The binder covered a surface of a SnoaL-like domain-containing protein from Actinomycetes where strands and loops lie beside a helical stretch near the C-terminus. It was a 64-residue minibinder made of two helices joined by a loop. All structures and changes in binding described here were computed, and none was checked by measurement.

Target sequence: MALTHQDRIDITDLVNGHGHLVDGGELDRLDELFTPDVTYDLHDFGRGELVGIAALRAAVEGAAGPVGHHVTNIVITEVDGASAAVRSKGIGVNADGTAGSVTYQDTVTHGPDGWRIIHRKVIGRRKPGPREVLERFGYSISDFSISIL

Starting binder sequence: NKEEIKIVEKAIKETIEQLVELAAKFDNQKQFFGQEPSEEDKKIQEILFKKLRYLLKKLKELEQ

Predicted complex (target, then binder):
Amino acid sequence: MALTHQDRIDITDLVNGHGHLVDGGELDRLDELFTPDVTYDLHDFGRGELVGIAALRAAVEGAAGPVGHHVTNIVITEVDGASAAVRSKGIGVNADGTAGSVTYQDTVTHGPDGWRIIHRKVIGRRKPGPREVLERFGYSISDFSISIL
Amino acid sequence: NKEEIKIVEKAIKETIEQLVELAAKFDNQKQFFGQEPSEEDKKIQEILFKKLRYLLKKLKELEQ
């Protein structure tokens, strides 16, 4: 059974809703976006994986993160008639006006009350290369053989 | 002593890989959360750079 046009619209609204609820402080409504057993993977940011909607809500309440959460470049890939993978770009606007970018890799599932995110991985930017890291700290590339780098 | 040189070179490569992972974490935390590294992570970084310096010195001595 394939995703309908309405399913794709509903999934898009689901993913778009995140910034509205978080930025608006409507954290009691996060169950409209996420399953109760959601897993929220923040390993790229040194924050591990949050398990369950209560943990997610607590983390959002305590966060010193972006003041604006925006999503764009939403691509929906059908997995089966009741689930989909959703890839999107996340843009965080900080209080000082700087902006950061992540990729959201979501699994969404259709339940009794509609579509919900059951898994989200927040993917950070590309890793710097070893050469760049060493140069940041004053090492010359000539100090290292090719086999090491 | 070619086997010992290979062991030290592998340790250098692994230490650099750990530094890369830590740098990536710091970049992500700052970029998206405006967050500076924790004191614990800064200490880990310091330990890794001290290890790298030691291993580079050892490699130089072995290659004489």
């Amino acid at each position: 059974m394939a995703l309908t046009h309405q399913d794709r619209i509903d999934i898009t609204d689901l993913v778009n809703g995140h910034g509205h609820l978080v930025d608006g402080g409507e954290l009691d409504r996060l169950d409209e976006l996420f399953t109760p057993d959601v897993t929220y993977d923040l390993h790229d940011f040194g924050r591990g994986e949050l398990v369950g909607i209560a943990a997610l809500r607590a983390a959002v309440e305590g966060a010193a993160g972006p003041v604006g959460h925006h999503v764009t470049n939403i691509v929906i890939t059908e997995v089966d008639g009741a689930s989909a993978a959703v890839r999107s770009k996340g843009i965080g606007v900080n209080a000082d006006g700087t902006a950061g970018s992540v990729t959201y890799q979501d699994t969404v599932t259709h339940g009794p009350d509609g579509w919900r995110i059951i898994h989200r991985k927040v993917i950070g930017r590309r890793k710097p290369g070893p050469r760049e890291v060493l140069e940041r700290f004053g090492y010359s590339i000539s100090d290292f053989s090719i086999s090491i780098l | 002593n070619k086997e010992e040189i290979k062991i030290v070179e592998k340790a250098i490569k692994e230490t650099i890989e750990q530094l890369v992972e830590l740098a990536a974490k710091f970049d992500n935390q700052k970029q998206f959360f405006g967050q500076e590294p924790s004191e614990e992570d800064k200490k880990i970084q310091e330990i890794l750079f001290k290890k790298l310096r030691y291993l580079l010195k050892k490699l130089k001595e072995l290659e004489q």

Each candidate was made by substitutions in the running best, initially the starting binder, and compared with it. Residues belong to the binder unless identified as the target's.

## Candidate 1

With aspartate in place of Lys13, threonine in place of Glu21 and methionine in place of Leu52, the binder was predicted to lose much of its affinity. No reliable complex emerged. Glu21 had formed a salt bridge with target Lys127, which threonine cannot do, and Leu52 had rested on target Tyr139 and Phe144. Lys13 had only grazed the target.

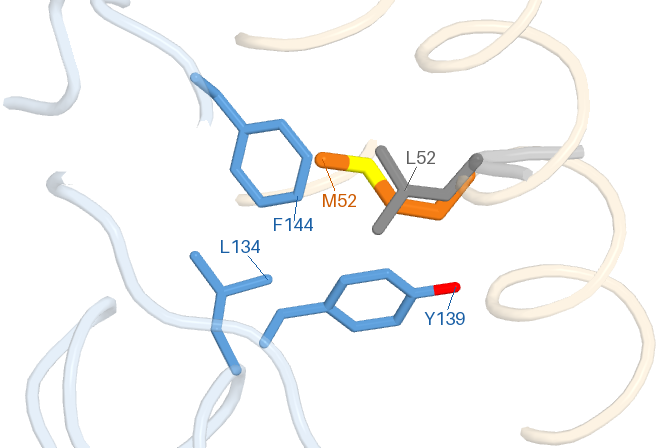
Methionine in place of Leu52 near target Leu134, Tyr139 and Phe144, with the old side chain gray, the new one orange and the target's residues blue. Throughout, dashed lines are the polar contacts of just the one model drawn; the discussion ignores those that don't recur across predictions.

## Candidate 2

For the binder carrying glutamate in place of Ile16 and leucine in place of Gln45, predicted association was strongly disfavored. Its position on the target was uncertain. Ile16 had sat against target Pro130, Leu134 and Phe144, where burying a charge would probably be costly. Gln45 had touched target Phe137.

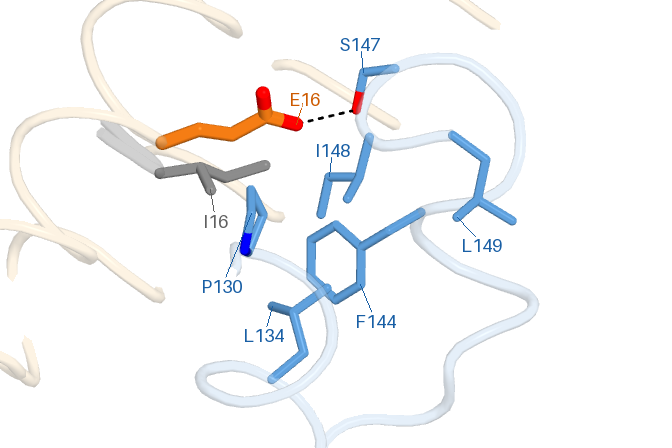
Glutamate in place of Ile16 near target Pro130, Leu134 and Phe144.

## Candidate 3

With glycine in place of Ala24, tyrosine in place of Lys25 and glutamate in place of Asn28, predicted binding was far worse. No dependable binding mode was found. Asn28 had hydrogen-bonded to the target backbone at Asp44 and Arg125, and glutamate lacks its amide donor. Glycine may also have loosened the first helix.

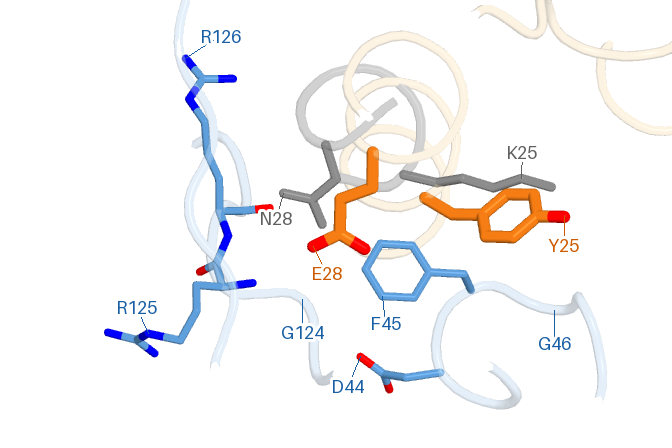
Glutamate in place of Asn28 and tyrosine in place of Lys25 near target Asp44, Phe45 and Arg125.

## Candidate 4

After substitution of proline in place of Leu19, phenylalanine in place of Glu21 and tyrosine in place of Phe49, a large loss in affinity was predicted. The binder could not be placed reliably. Proline may have distorted the first helix, and phenylalanine could not supply the charge pairing with target Lys127. Phe49 had lain on target Phe137 and Tyr139.

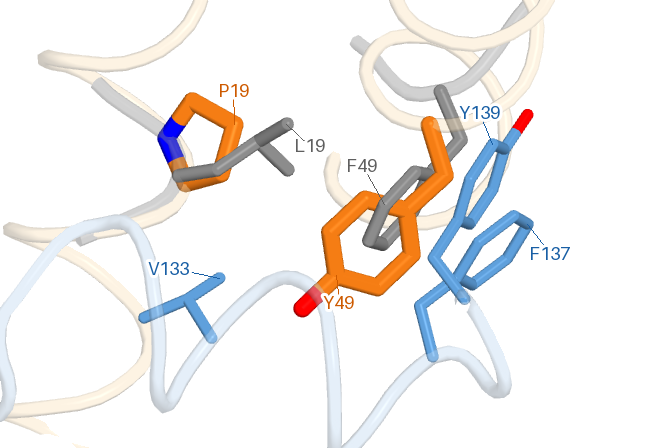
Tyrosine in place of Phe49 and proline in place of Leu19 near target Val133, Phe137 and Tyr139.

## Candidate 5

With tryptophan in place of Glu21 and tyrosine in place of Arg53, computed association was heavily disfavored. Trp21 merely brushed target Lys127, and Tyr53 stayed as peripheral as the arginine. Phe32 and Phe33 also lost contact with target Gly92 and Pro66, respectively, suggesting that the disturbance reached beyond the missing salt bridge.

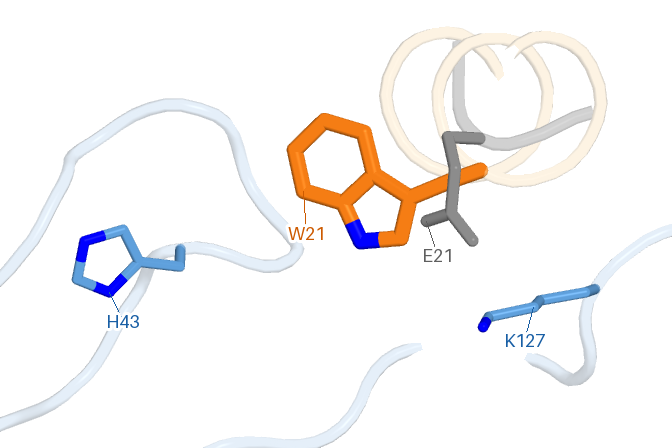
Tryptophan in place of Glu21 near target His43 and Lys127.

## Candidate 6

With aspartate in place of Asn28 and tyrosine in place of Phe33, modelled binding was worse. Asp28 kept the hydrogen bond to the target backbone at Arg125 but lost the one at Asp44, consistent with the loss of a donor. Tyr33 retained target Phe45 but left Arg47, Gly65 and Pro66, perhaps because its hydroxyl fitted poorly.

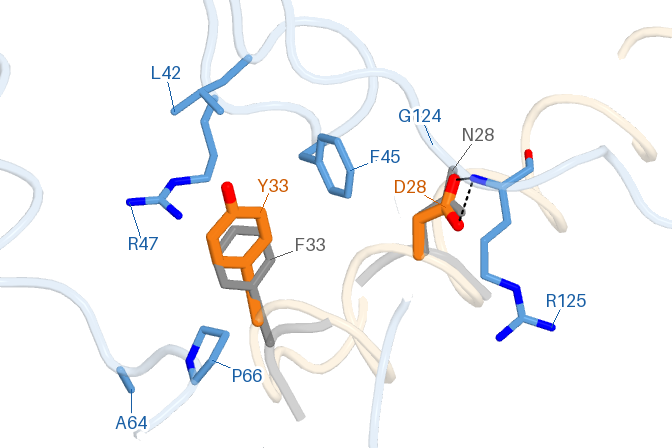
Tyrosine in place of Phe33 and aspartate in place of Asn28 near target Phe45, Arg47 and Arg125.

## Candidate 7

With leucine in place of Ala24 and isoleucine in place of Leu56, the binder was expected to show a steep loss in affinity. No trustworthy complex explained it. Ala24 had faced target Lys127, whose charge leucine cannot complement, and the β-branched isoleucine may have fitted less well against target Tyr139 and Phe144.

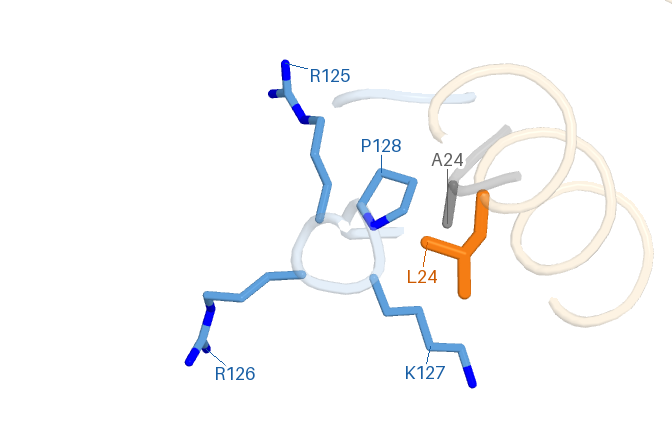
Leucine in place of Ala24 near target Arg126, Lys127 and Pro128.

## Candidate 8

For the binder carrying glutamine in place of Glu21 and glycine in place of Asp27, predicted association was greatly disfavored. Gln21 still touched target Lys127 but without a salt bridge, and Gly27 gave up the one to target Arg136. These basic target residues apparently needed acidic partners, although the two losses could not be separated.

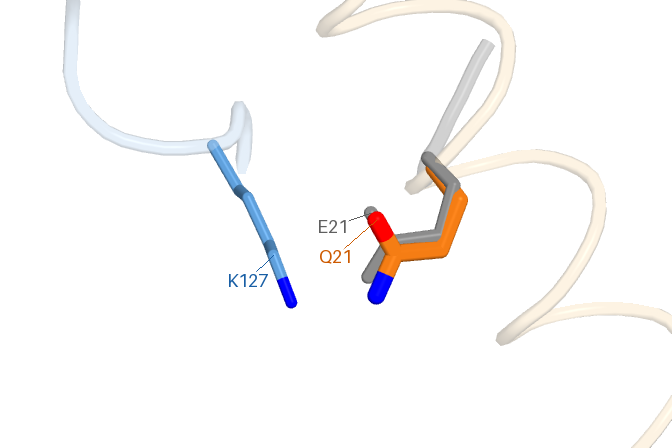
Glutamine in place of Glu21 near target Lys127.

## Candidate 9

With isoleucine in place of Val20 and phenylalanine in place of Leu52, predicted binding was essentially unaffected. Ile20 additionally reached target Lys127 and Gly129, and Phe52 reached target Leu134. Ile16, however, lost target Leu134 and Phe144, so the larger side chains seemed to redistribute the packing. The starting binder remained the running best.

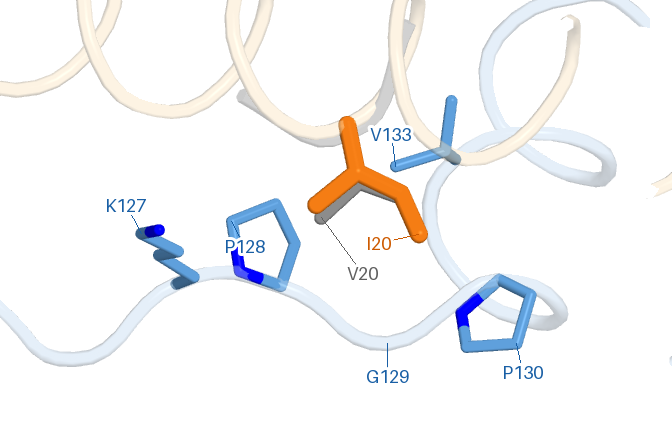
Isoleucine in place of Val20 near target Lys127, Gly129, Pro130 and Val133.

## Candidate 10

With asparagine in place of Lys25 and glutamine in place of Asn28, a large drop in affinity was computed. Asn25 no longer reached target Gly46. Gln28 kept the amide group yet lost the hydrogen bonds to the target backbone, which suggested that length mattered here as well as chemistry.

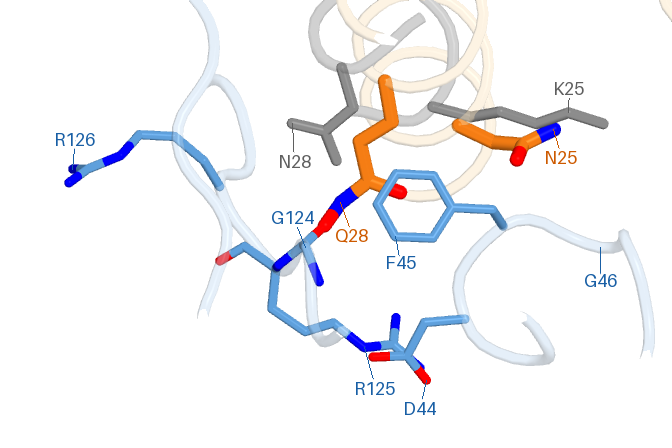
Glutamine in place of Asn28 and asparagine in place of Lys25 near target Phe45, Gly46 and Arg125.

## Candidate 11

For the binder carrying glutamate in place of Ala24 and tryptophan in place of Phe32, predicted association was strongly favored. Trp32 kept the phenylalanine's contacts with target Phe45, Pro66, Gly92, Gly100 and Val102 and added Ile91 and Ser101. Its larger ring plausibly filled the room that glycines leave on these strands. Glu24 lay against target Lys127 and Pro128, while Glu21 lost its salt bridge to that lysine. Neither substitution was tested alone, and both were carried into the new running best.

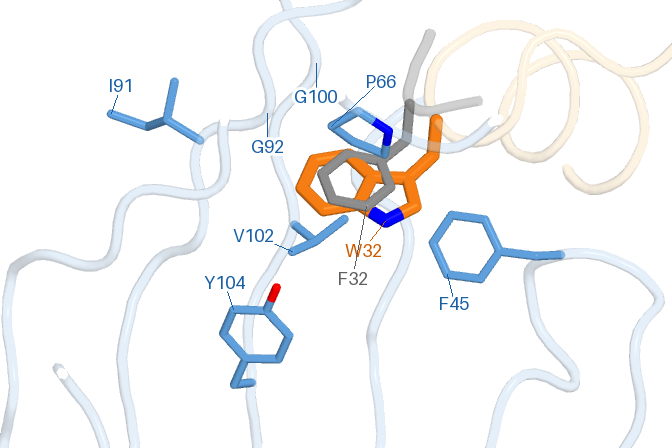
Tryptophan in place of Phe32 near target Phe45, Pro66, Gly92, Gly100 and Val102.

## Candidate 12

With arginine in place of Lys13 and leucine in place of Gln35, modelled binding was about the same. Arg13 added a hydrogen bond to the target backbone at Ser147, while Leu35 traded a hydrogen bond with target Arg47 for simple packing. The effects may have cancelled, and neither substitution was kept.

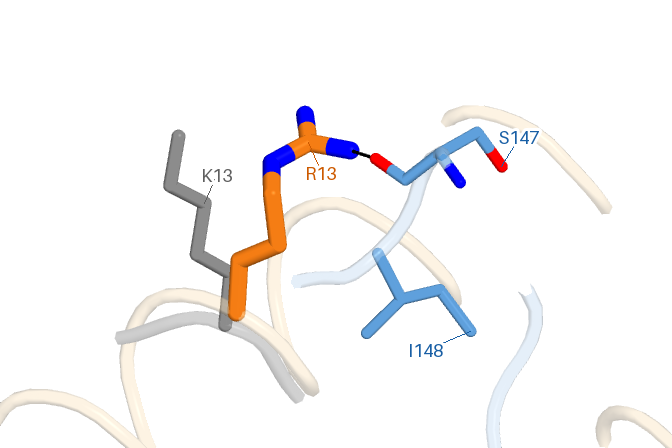
Arginine in place of Lys13 near target Ser147 and Ile148.

## Candidate 13

With glutamate in place of Ala23 and lysine in place of Arg53, the binder was predicted to lose affinity. Glu23 gained a salt bridge with target Arg136, and position 53 stayed marginal. The cost may have come from setting a charge against target Val133 and Phe137, the latter of which Leu19 no longer touched.

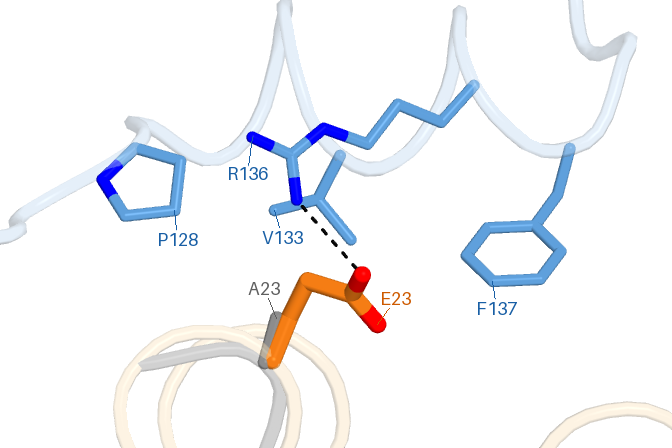
Glutamate in place of Ala23 near target Val133, Arg136 and Phe137.

## Candidate 14

With tryptophan in place of Glu9 and isoleucine in place of Gly34, computed association was disfavored. Trp9 lay on target Phe144 instead of Ile148, which Ile12 and Lys13 also left. Ile34 reached target Asn94, but the loop may have needed glycine's conformational freedom.

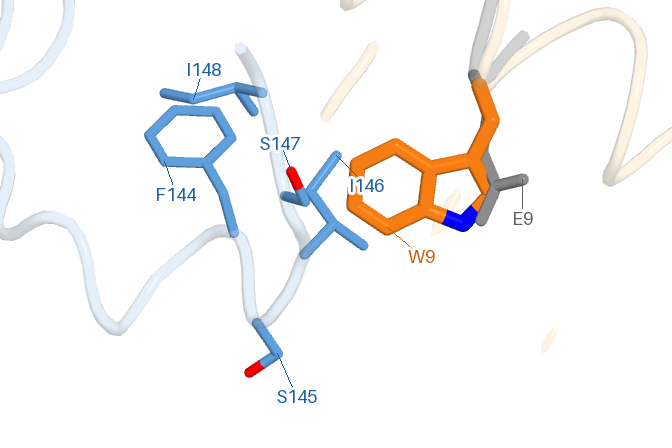
Tryptophan in place of Glu9 near target Phe144 and Ile148.

## Candidate 15

With phenylalanine in place of Leu19 and glycine in place of Asp27, predicted binding was much worse. The arrangement of the complex was left in doubt. In the running best, Asp27 formed salt bridges with target Arg126 and Arg136, which glycine cannot make. Phe19 may also have crowded target Phe137.

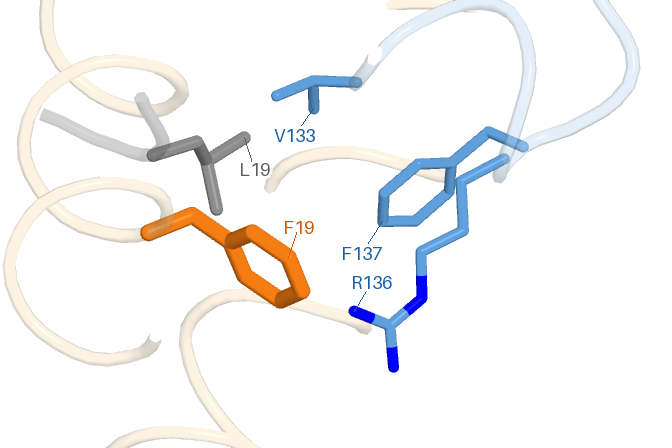
Phenylalanine in place of Leu19 near target Val133, Arg136 and Phe137.

## Candidate 16

With glutamine in place of Glu9, tyrosine in place of Gln31 and leucine in place of Phe49, a gain in affinity was predicted. Tyr31 kept its backbone hydrogen bond to target Asn94 and its contact with target Arg126, and exchanged target Gly100 for Thr98. An aromatic ring can stack well against arginine, which may have helped. Gln9 stayed on target Ile148, Leu49 kept target Phe137 but lost Tyr139, and Trp32 newly reached target His69. The gain could not be assigned to one substitution, and all three entered the running best.

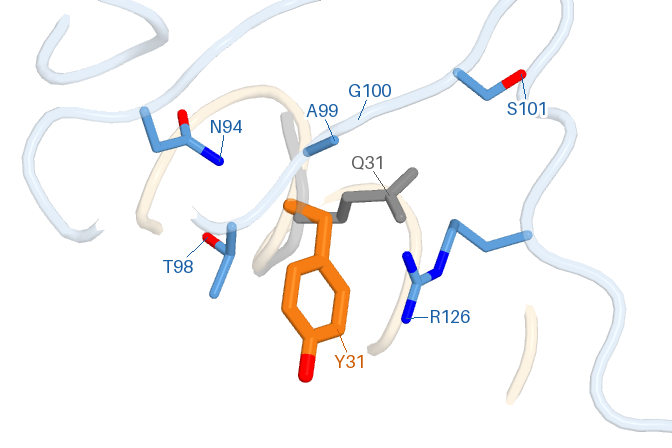
Tyrosine in place of Gln31 near target Asn94, Thr98 and Arg126.

## Candidate 17

For the binder carrying arginine in place of Lys13, valine in place of Lys25 and leucine in place of Phe33, modelled association was disfavored. Arg13 again bonded to the target backbone at Ser147, and Val25 met target Phe45. Leu33 kept target Phe45 but lost Leu42 and Arg47. As with tyrosine earlier, the replacement seemed to match this site less well than phenylalanine.

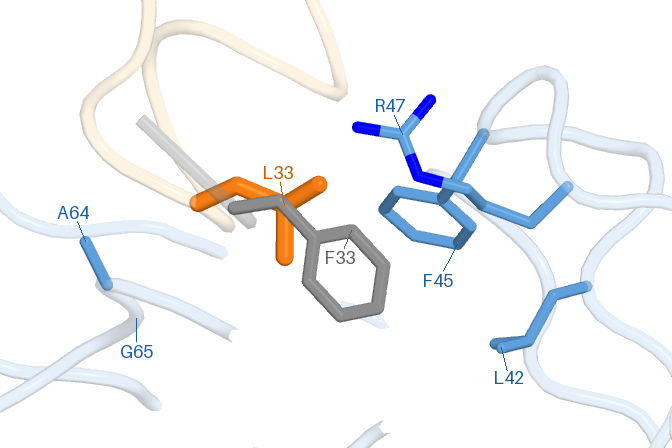
Leucine in place of Phe33 near target Leu42, Phe45 and Arg47.

## Candidate 18

With phenylalanine in place of Gly34 and methionine in place of both Leu52 and Leu56, predicted binding was worse. Met52 gained target Phe144, while Met56 traded target Tyr139 for Asp143. Phe34 met target Gly65 and Asn94, and Tyr31 lost its hydrogen bond to that asparagine, suggesting that bulk in the loop displaced a neighbor.

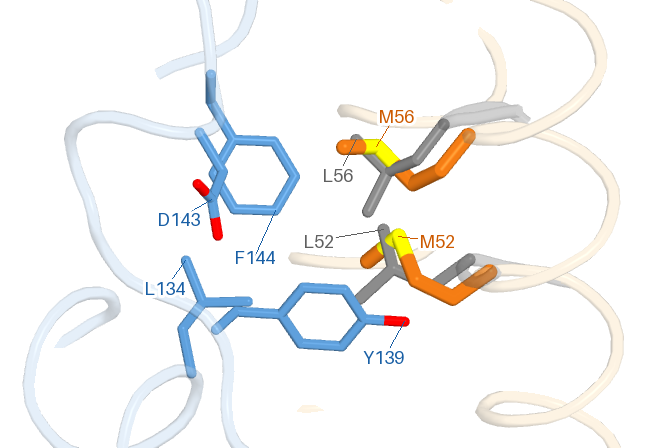
Methionine in place of Leu52 and Leu56 near target Tyr139, Asp143 and Phe144.

## Candidate 19

With proline in place of Glu36, alanine in place of Lys50 and glutamine in place of Glu63, the binder was expected to lose affinity. None of these positions made lasting contact with the target before or after, so direct contacts did not explain the result. Tyr31 lost target Thr98 and Trp32 lost target His69, possibly through a shift in the loop.

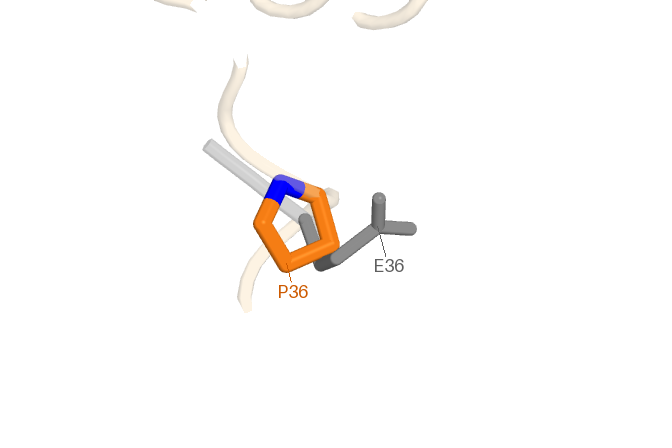
Proline in place of Glu36, with no target residue close enough to be drawn.

## What the predictions favored

Candidate 16 was the best overall, with a confidently modelled interface and predicted binding far better than the starting binder's. It carried Gln9, Glu24, Tyr31, Trp32 and Leu49.

Final binder sequence: NKEEIKIVQKAIKETIEQLVELAEKFDNQKYWFGQEPSEEDKKIQEILLKKLRYLLKKLKELEQ

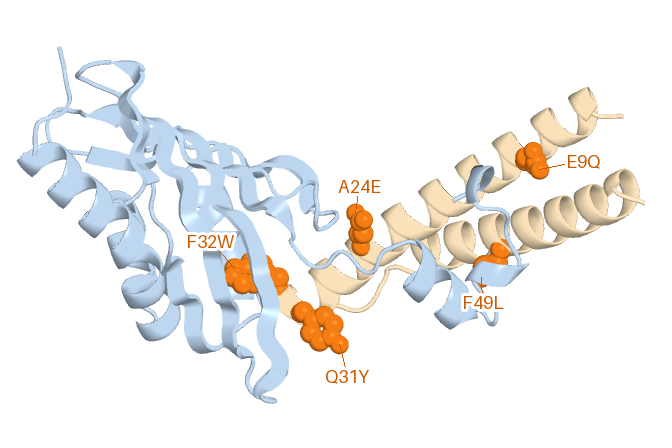
The whole final complex, with the target pale blue, the binder pale orange and the side chains that differ from the start as orange spheres.

Because substitutions came in groups, preferences at single positions remained inferences. The predictions favored an aromatic cluster at the end of the first helix: tyrosine at 31 against target Arg126, tryptophan at 32 over the glycine-rich strands, and phenylalanine at 33 on target Phe45. Just before it, they favored asparagine at 28, short enough to hydrogen-bond to the target backbone, and acidic side chains at 24 and 27, which finally paired with target Lys127 and Arg136. Along the target's helical stretch and tail, they favored nonpolar side chains at 12, 16, 20, 49, 52 and 56, with alanine at 23.

The features to avoid, on these predictions, were charge against the nonpolar surface at 16 or 23, proline or glycine in the first helix, bulk at 34, and any of the replacements tried for Asn28 or Phe33. Removing the acid at 21 was also disfavored while it was the only one paired with target Lys127.